The target is an acyl carrier protein, a member of a family of small proteins that carry growing acyl chains between biosynthetic enzymes.

Target sequence: MNRAQARAAVHLLIRHWLDEPVDFDDQNGLSELGLDRDDIEALLWRLEDRFDLGVLPREEQRALGQLERVDDLVQWLLEKARQNQD

The binder is an antibody Fv, numbered sequentially along each chain.

Starting sequences: VH: EVQLVQSGAEVKKPGSSVKVSCKASGGNFKKTAISWVRQAPGQGLEWMGGIDLLEGTINYAQKFQGRVTITADESTSTAYMELSSLRSEDTAVYYCARSDPFSPHLMASWGQGTLVTVSS VL: NFMLTQPHSVSESPGKTVTISCTRSSGKHNPNRVYWYQQRPGSAPTTVIYRGINRPSGVPDRFSGSIDSSSNSASLTISGLKTEDEADYYCQSYDRSLGRLVFGGGTKLTVL

Folding the sequences together gives this model.
Amino acid sequence: MNRAQARAAVHLLIRHWLDEPVDFDDQNGLSELGLDRDDIEALLWRLEDRFDLGVLPREEQRALGQLERVDDLVQWLLEKARQNQD
Amino acid sequence: EVQLVQSGAEVKKPGSSVKVSCKASGGNFKKTAISWVRQAPGQGLEWMGGIDLLEGTINYAQKFQGRVTITADESTSTAYMELSSLRSEDTAVYYCARSDPFSPHLMASWGQGTLVTVSS
Amino acid sequence: NFMLTQPHSVSESPGKTVTISCTRSSGKHNPNRVYWYQQRPGSAPTTVIYRGINRPSGVPDRFSGSIDSSSNSASLTISGLKTEDEADYYCQSYDRSLGRLVFGGGTKLTVL
């Protein structure tokens, strides 16, 4: 998975998740988009399922404490996908 | 609290079709997935297919591909499963089950079940 | 694609502990995709474990889940057995390659 693929997946999922269409980019804050901690946790789990990521619960909780912007979620997905490849 | 109420029991003849409804209340219908699971008398649970309303995708079990159609109406928060070309072995209790946002493959809430009896 | 194999039945006395296995036929179990359901006679299933080890609110802590990578098996363990635990138990997982949910064959627990 390259960055463009990871970015496209994250952006599509967030656009589906939001109640109303909102333009955003990688620098937007997740809370600014109206995503609370429960929302972000749900997004992580959907990305893990979509890309078959074996992320441990402790790793998920650590990520939840560090994810602030859309780009943070893109980088998280990219790193976990790389780790999942052998 | 999420509740799922299914349509009533049906008696059908072989070769006909049945359409079971599943009305959801509570939660956010658009952010969930609805699965259909059947259970023949004395048998285990068998996944038939599901619709992911968040991402707009539908998947069917291979055994039912071509005979099952799953749809949803967001305005009424109701999912539907239609099974065509009914056979006697399709006699079962049909359940709908709803995910929650945190576990899209978890069947967090279950409907009460709909008995469909296929007999000549 | 894969199958999930459970023992057909298990039995044990009140107060004791049982373990119900769920062995995946191909590919490794993903702990984030293992779910356990309890079905009492005449009722719809209810969740007792989700994502391998987590209990929903209201499920007693005597229910626990685990994954054993060496046998590629998930397990549901019920300690301090009560007569009300007598039910059918199903494991379930997800096959990402086919977009499909997969159930185990189910295990009848008898509490003698």

The site on the target is largely helical. It includes H16 and W17, with D19 in the adjoining loop, a helical stretch bearing D38, E41, A42, W45, R46, E48, D49 and R50, the loop from D52 to V55, and E60 beyond it.

All structures and binding effects described here are computed predictions, and none has been measured. Each mutant is compared with the parent sequence, meaning the best design up to that point.

## Mutant 1: light-chain R51L

The light-chain replacement R51L leaves the modelled interaction about as strong as before. In CDR-L2, R51 lies against target W45 and forms salt bridges with target E48 and E60. Leucine keeps the tryptophan contact but cannot pair with the acids. Elsewhere, heavy-chain K30 takes over from K31 as the partner of target D19. The parent sequence is retained.

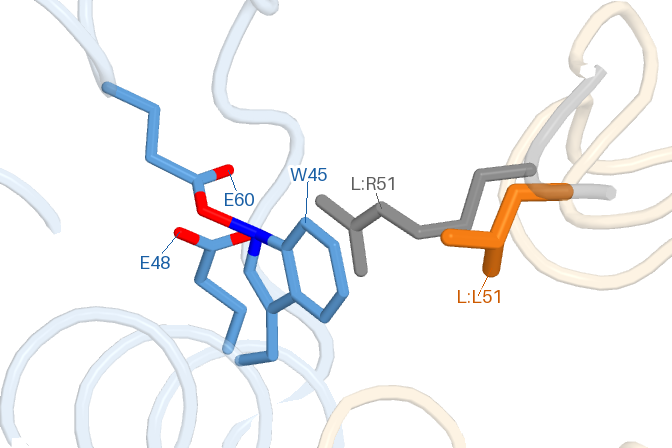
Light-chain R51L is shown with the old side chain in gray, the new one in orange, and target W45, E48 and E60 in blue. Throughout, dashed lines are the polar contacts of just the one model drawn; the description keeps to bonds found in a majority of the models.

## Mutant 2: light-chain R96S

With light-chain R96S, the modelled interaction is essentially unchanged. The CDR-L3 arginine hydrogen-bonds to the backbone of target R50 and rests against target R50 and D52, whereas the shorter serine only grazes target D49 and D52. Arginine stays, although its contacts appear to add little.

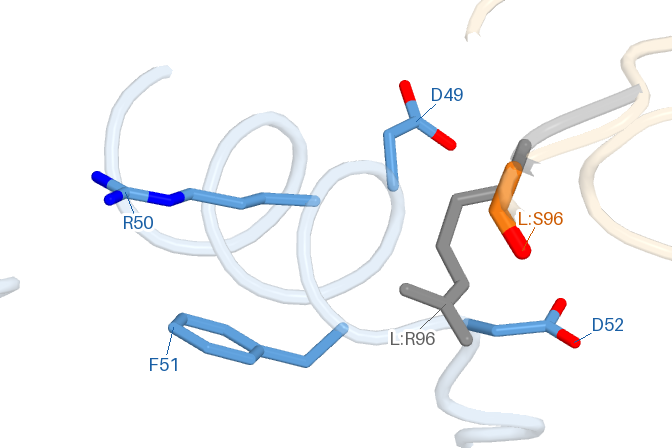
Light-chain R96S is shown with target D49, R50, F51 and D52.

## Mutant 3: heavy-chain F102Y

Heavy-chain F102Y makes no clear difference to the modelled interaction. In CDR-H3, phenylalanine sits against target D38, E41, A42 and W45. Tyrosine keeps these contacts except the one with E41, and its hydroxyl gains no hydrogen bond to the target. The replacement is not kept.

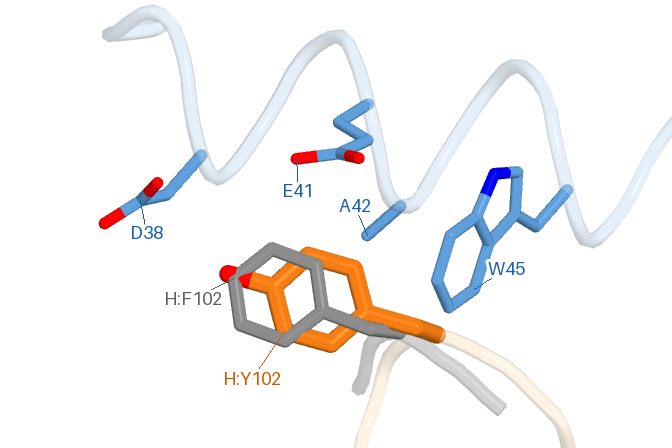
Heavy-chain F102Y is shown with target D38, E41, A42 and W45.

## Mutant 4: heavy-chain H105N

The modelled interaction holds steady with heavy-chain H105N. This CDR-H3 histidine leans on target D49, which the smaller asparagine scarcely reaches, so the contact is probably a minor one. The parent sequence keeps histidine.

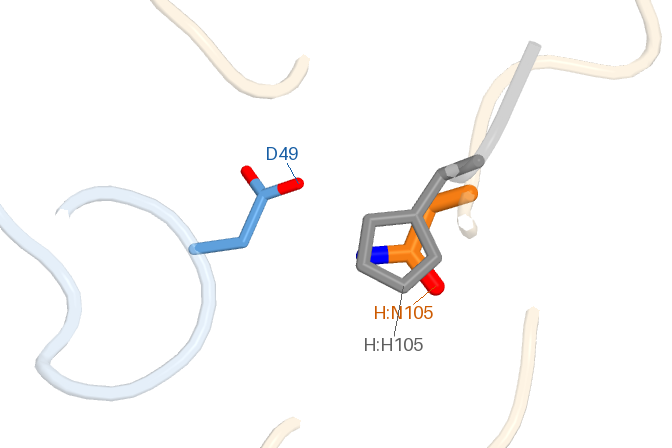
Heavy-chain H105N is shown with target D49.

## Mutant 5: heavy-chain K31E

With heavy-chain K31E, the modelled interaction gets much weaker, and the replacement is rejected. In CDR-H1, K31 lies against target W17 and forms a salt bridge with target D19. The mutant cannot be placed reliably on the target, so its contacts are unknown.

Repulsion between glutamate and target D19 is a plausible cause. Simple loss of the K31 salt bridge is less convincing, because that bridge also disappears in mutants 3 and 4 without a clear penalty.

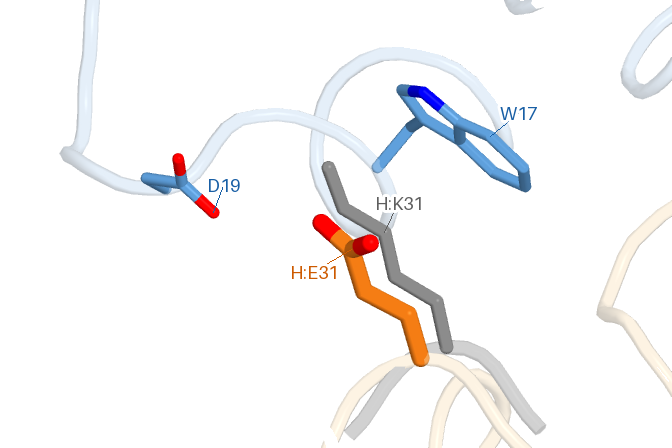
Heavy-chain K31E is overlaid on the pose of the parent sequence, with target W17 and D19.

## Mutant 6: light-chain R33L

Light-chain R33L has little effect on the modelled interaction. The CDR-L1 arginine forms salt bridges with target D49 and D52 and a hydrogen bond to the D49 backbone. Leucine merely brushes these residues, and heavy-chain P101 also loses contact with target W17. The contacts do not explain why such losses are tolerated. Arginine remains.

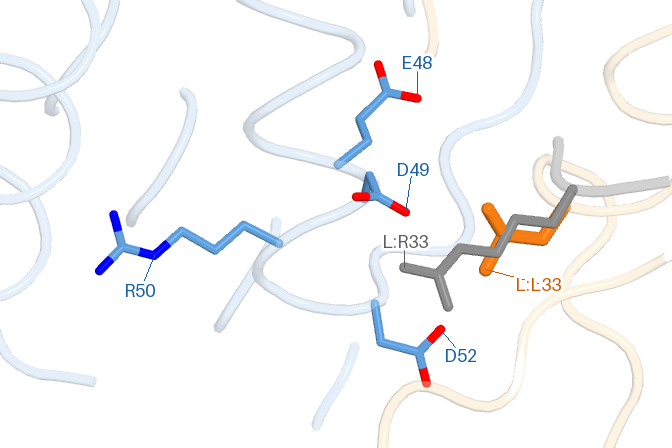
Light-chain R33L is shown with target E48, D49, R50 and D52.

## Mutant 7: light-chain R51I

After light-chain R51I, the modelled interaction is about the same. Isoleucine gives up the arginine's contacts with target W45, E48 and E60 and makes no lasting ones of its own. Even the tryptophan contact therefore seems dispensable in this parent sequence, which is retained.

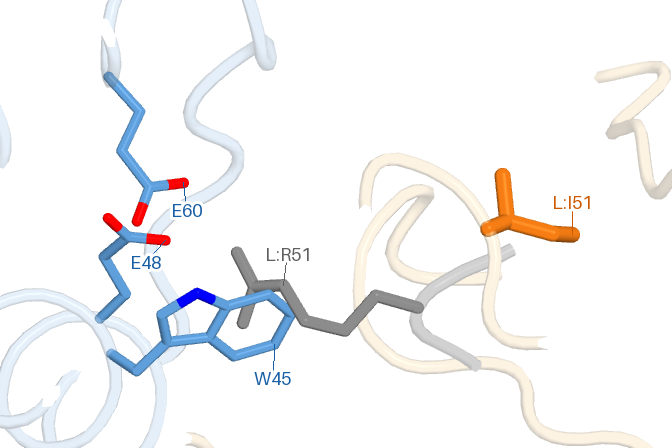
Light-chain R51I is shown with target W45, E48 and E60.

## Mutant 8: heavy-chain K30R

Heavy-chain K30R makes the modelled interaction stronger. The CDR-H1 lysine has no persistent contact with the target, but arginine forms a salt bridge with target D19 and hydrogen-bonds to the backbone of target H16 and W17.

Since the charge is unchanged, the gain probably comes from the guanidinium group, which reaches farther and can donate hydrogen bonds across a broad, flat edge. Heavy-chain H105 loses its contact with target D49, as does light-chain R96 with target D52. This mutant becomes the parent sequence.

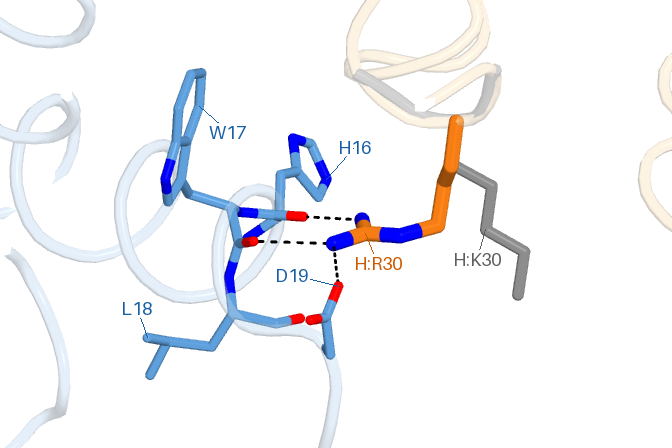
Heavy-chain K30R is shown with target H16, W17, L18 and D19.

## Mutant 9: light-chain R96S

In the new parent sequence, light-chain R96S again leaves the modelled interaction much as it was. Serine loses the arginine's hold on target R50. Contacts gained elsewhere may compensate, including a hydrogen bond from the heavy-chain P101 backbone to target R46. Serine is not carried forward.

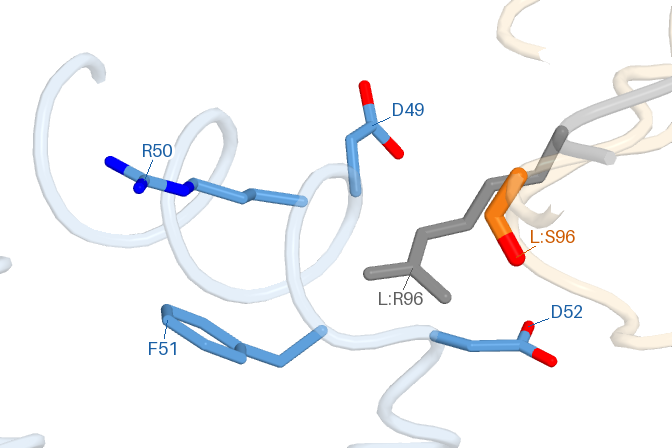
Light-chain R96S is shown with target D49, R50, F51 and D52.

## Mutant 10: light-chain R51V

Light-chain R51V produces no appreciable change in the modelled interaction. The small valine only skims target W45 and cannot form the salt bridges with target E48 and E60. As with leucine and isoleucine, the loss is tolerated but brings no advantage, so arginine stays.

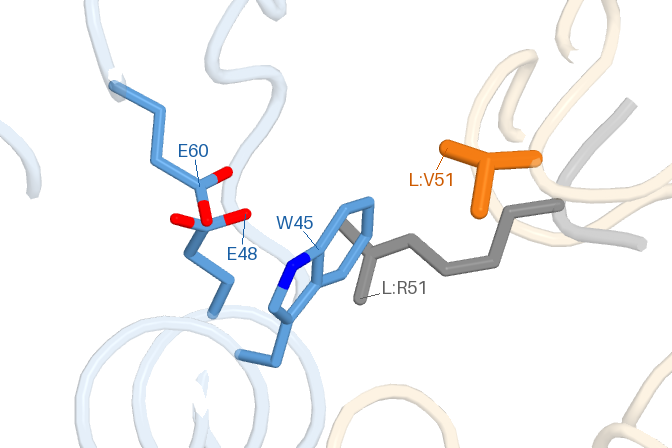
Light-chain R51V is shown with target W45, E48 and E60.

## Mutant 11: heavy-chain F102K

With heavy-chain F102K, the modelled interaction gets stronger. Lysine preserves the ring's contacts with target D38, E41, A42 and W45 and adds salt bridges with D38 and E41. The backbones of heavy-chain K31 and P101 also gain hydrogen bonds to target R46.

Lysine seems to suit the mixed character of this patch. Its methylene groups can lie along nonpolar surface while its amino group supplies a charge that phenylalanine and tyrosine lack. F102K joins K30R in the parent sequence.

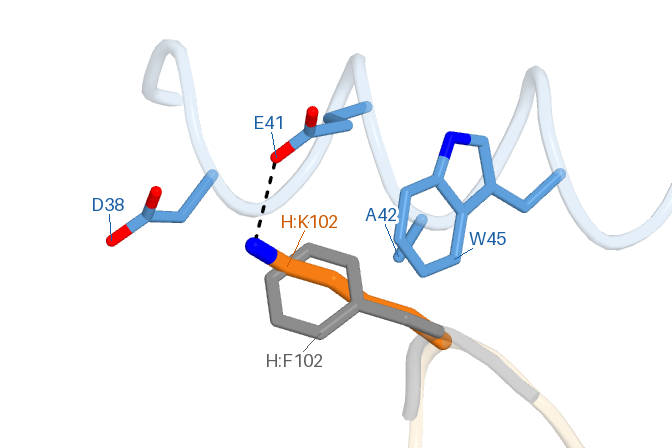
Heavy-chain F102K is shown with target D38, E41, A42 and W45.

## Mutant 12: light-chain R51M

Light-chain R51M weakens the modelled interaction and is discarded. Methionine still touches target W45, but the salt bridges with target E48 and E60 are gone. Light-chain Y50 also loses contact with target W45, and heavy-chain P101 loses its backbone hydrogen bond to target R46.

Leucine, isoleucine and valine give up the same salt bridges without a clear cost, so these secondary losses may be responsible. Those mutants lack heavy-chain K102, however, and the effect of methionine cannot be separated from that of the changed background.

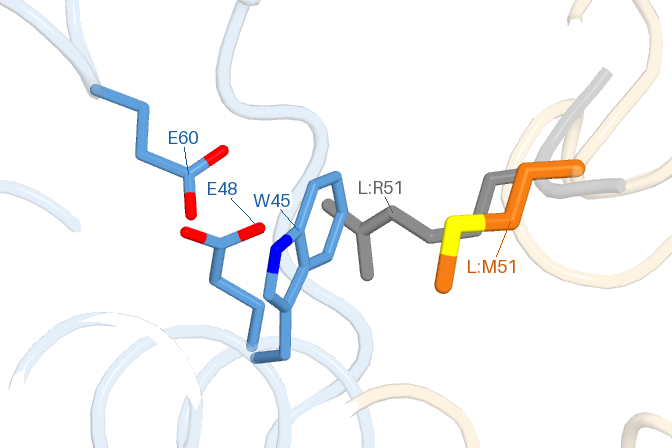
Light-chain R51M is shown with target W45, E48 and E60.

## Mutant 13: heavy-chain H105N

Heavy-chain H105N once more leaves the modelled interaction about level. Histidine now hydrogen-bonds to target D49, while asparagine makes only glancing contact with it. Even as a hydrogen-bond partner, this position appears to contribute little. The parent sequence stands.

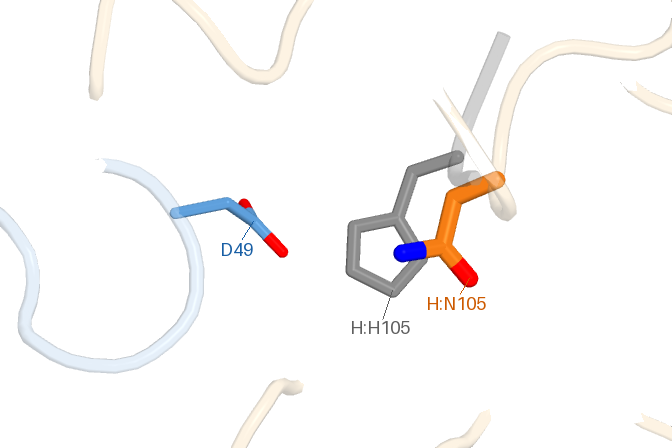
Heavy-chain H105N is shown with target D49.

## Mutant 14: light-chain R96P

With light-chain R96P, the modelled interaction is neither clearly stronger nor weaker. Here arginine only rests against target R50, and proline makes no stable contact with the target. Light-chain R33 settles against target D49, perhaps offsetting the loss. Proline is not adopted.

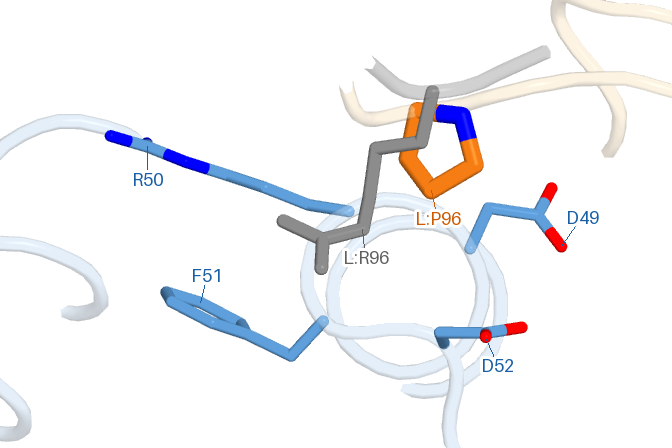
Light-chain R96P is shown with target D49, R50, F51 and D52.

## Mutant 15: light-chain R33F

Light-chain R33F gives a modelled interaction comparable to that of the parent sequence. The salt bridges with target D49 and D52 and the hydrogen bond to the D49 backbone give way to ring contacts with target E48, D49 and D52. Together with R33L, this suggests that the charge is optional here. Arginine is retained.

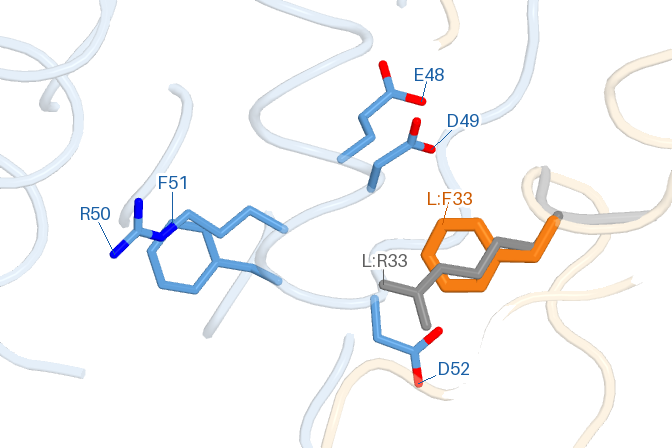
Light-chain R33F is shown with target E48, D49, R50, F51 and D52.

## Mutant 16: light-chain R96N

Light-chain R96N strengthens the modelled interaction and is carried forward. Where arginine simply touches target R50, asparagine hydrogen-bonds to the backbone of target D49 and R50. In CDR-L1, light-chain N30 gains hydrogen bonds to the target backbone at D52 and L53, and light-chain N32 does so at V55.

The short amide may fit this stretch of backbone in a way that serine and proline do not, helping the neighboring loop to settle. These gains apparently outweigh the loss of a salt bridge between heavy-chain E55 and target R46, and looser packing between heavy-chain K102 and target D38.

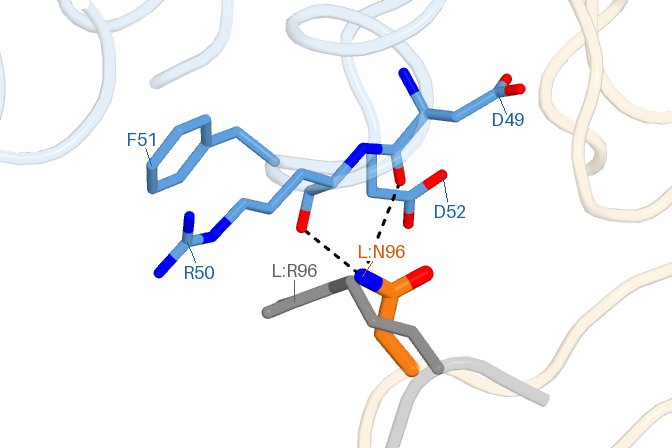
Light-chain R96N is shown with target D49, R50, F51 and D52.

## What the target wants from a binder

The best design combines heavy-chain K30R/F102K with light-chain R96N, and its modelled interaction is much stronger than that of the starting design.

Final sequences: VH: EVQLVQSGAEVKKPGSSVKVSCKASGGNFRKTAISWVRQAPGQGLEWMGGIDLLEGTINYAQKFQGRVTITADESTSTAYMELSSLRSEDTAVYYCARSDPKSPHLMASWGQGTLVTVSS VL: NFMLTQPHSVSESPGKTVTISCTRSSGKHNPNRVYWYQQRPGSAPTTVIYRGINRPSGVPDRFSGSIDSSSNSASLTISGLKTEDEADYYCQSYDNSLGRLVFGGGTKLTVL

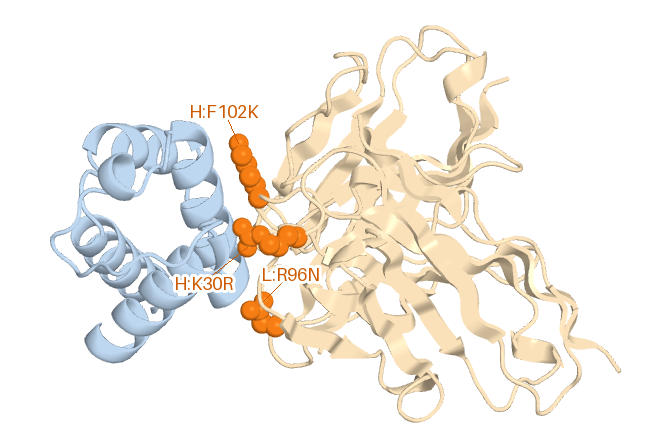
The final complex is shown with the target in pale blue, the binder in pale orange, and the side chains of heavy-chain K30R/F102K and light-chain R96N as orange spheres.

The predictions favor positive heavy-chain side chains that offer more than charge. R30 and K31 pair with target D19 while engaging the nearby backbone, and K102 pairs with target D38 and E41 while covering A42 and W45. Heavy-chain D52, L54, P101 and P104 gather around target W17 and R46, although no replacement tests their importance.

In the light chain, the predictions favor a short amide at position 96, which works alongside N30 and N32 to hydrogen-bond to the target backbone between D49 and V55. Arginine is the safest choice at light-chain position 51, facing target W45, E48 and E60, while light-chain 33 and heavy-chain 105 tolerate the replacements tried. The predictions argue against methionine at light-chain 51 when heavy-chain K102 is present and, most strongly, against an acidic side chain at heavy-chain 31, beside target D19.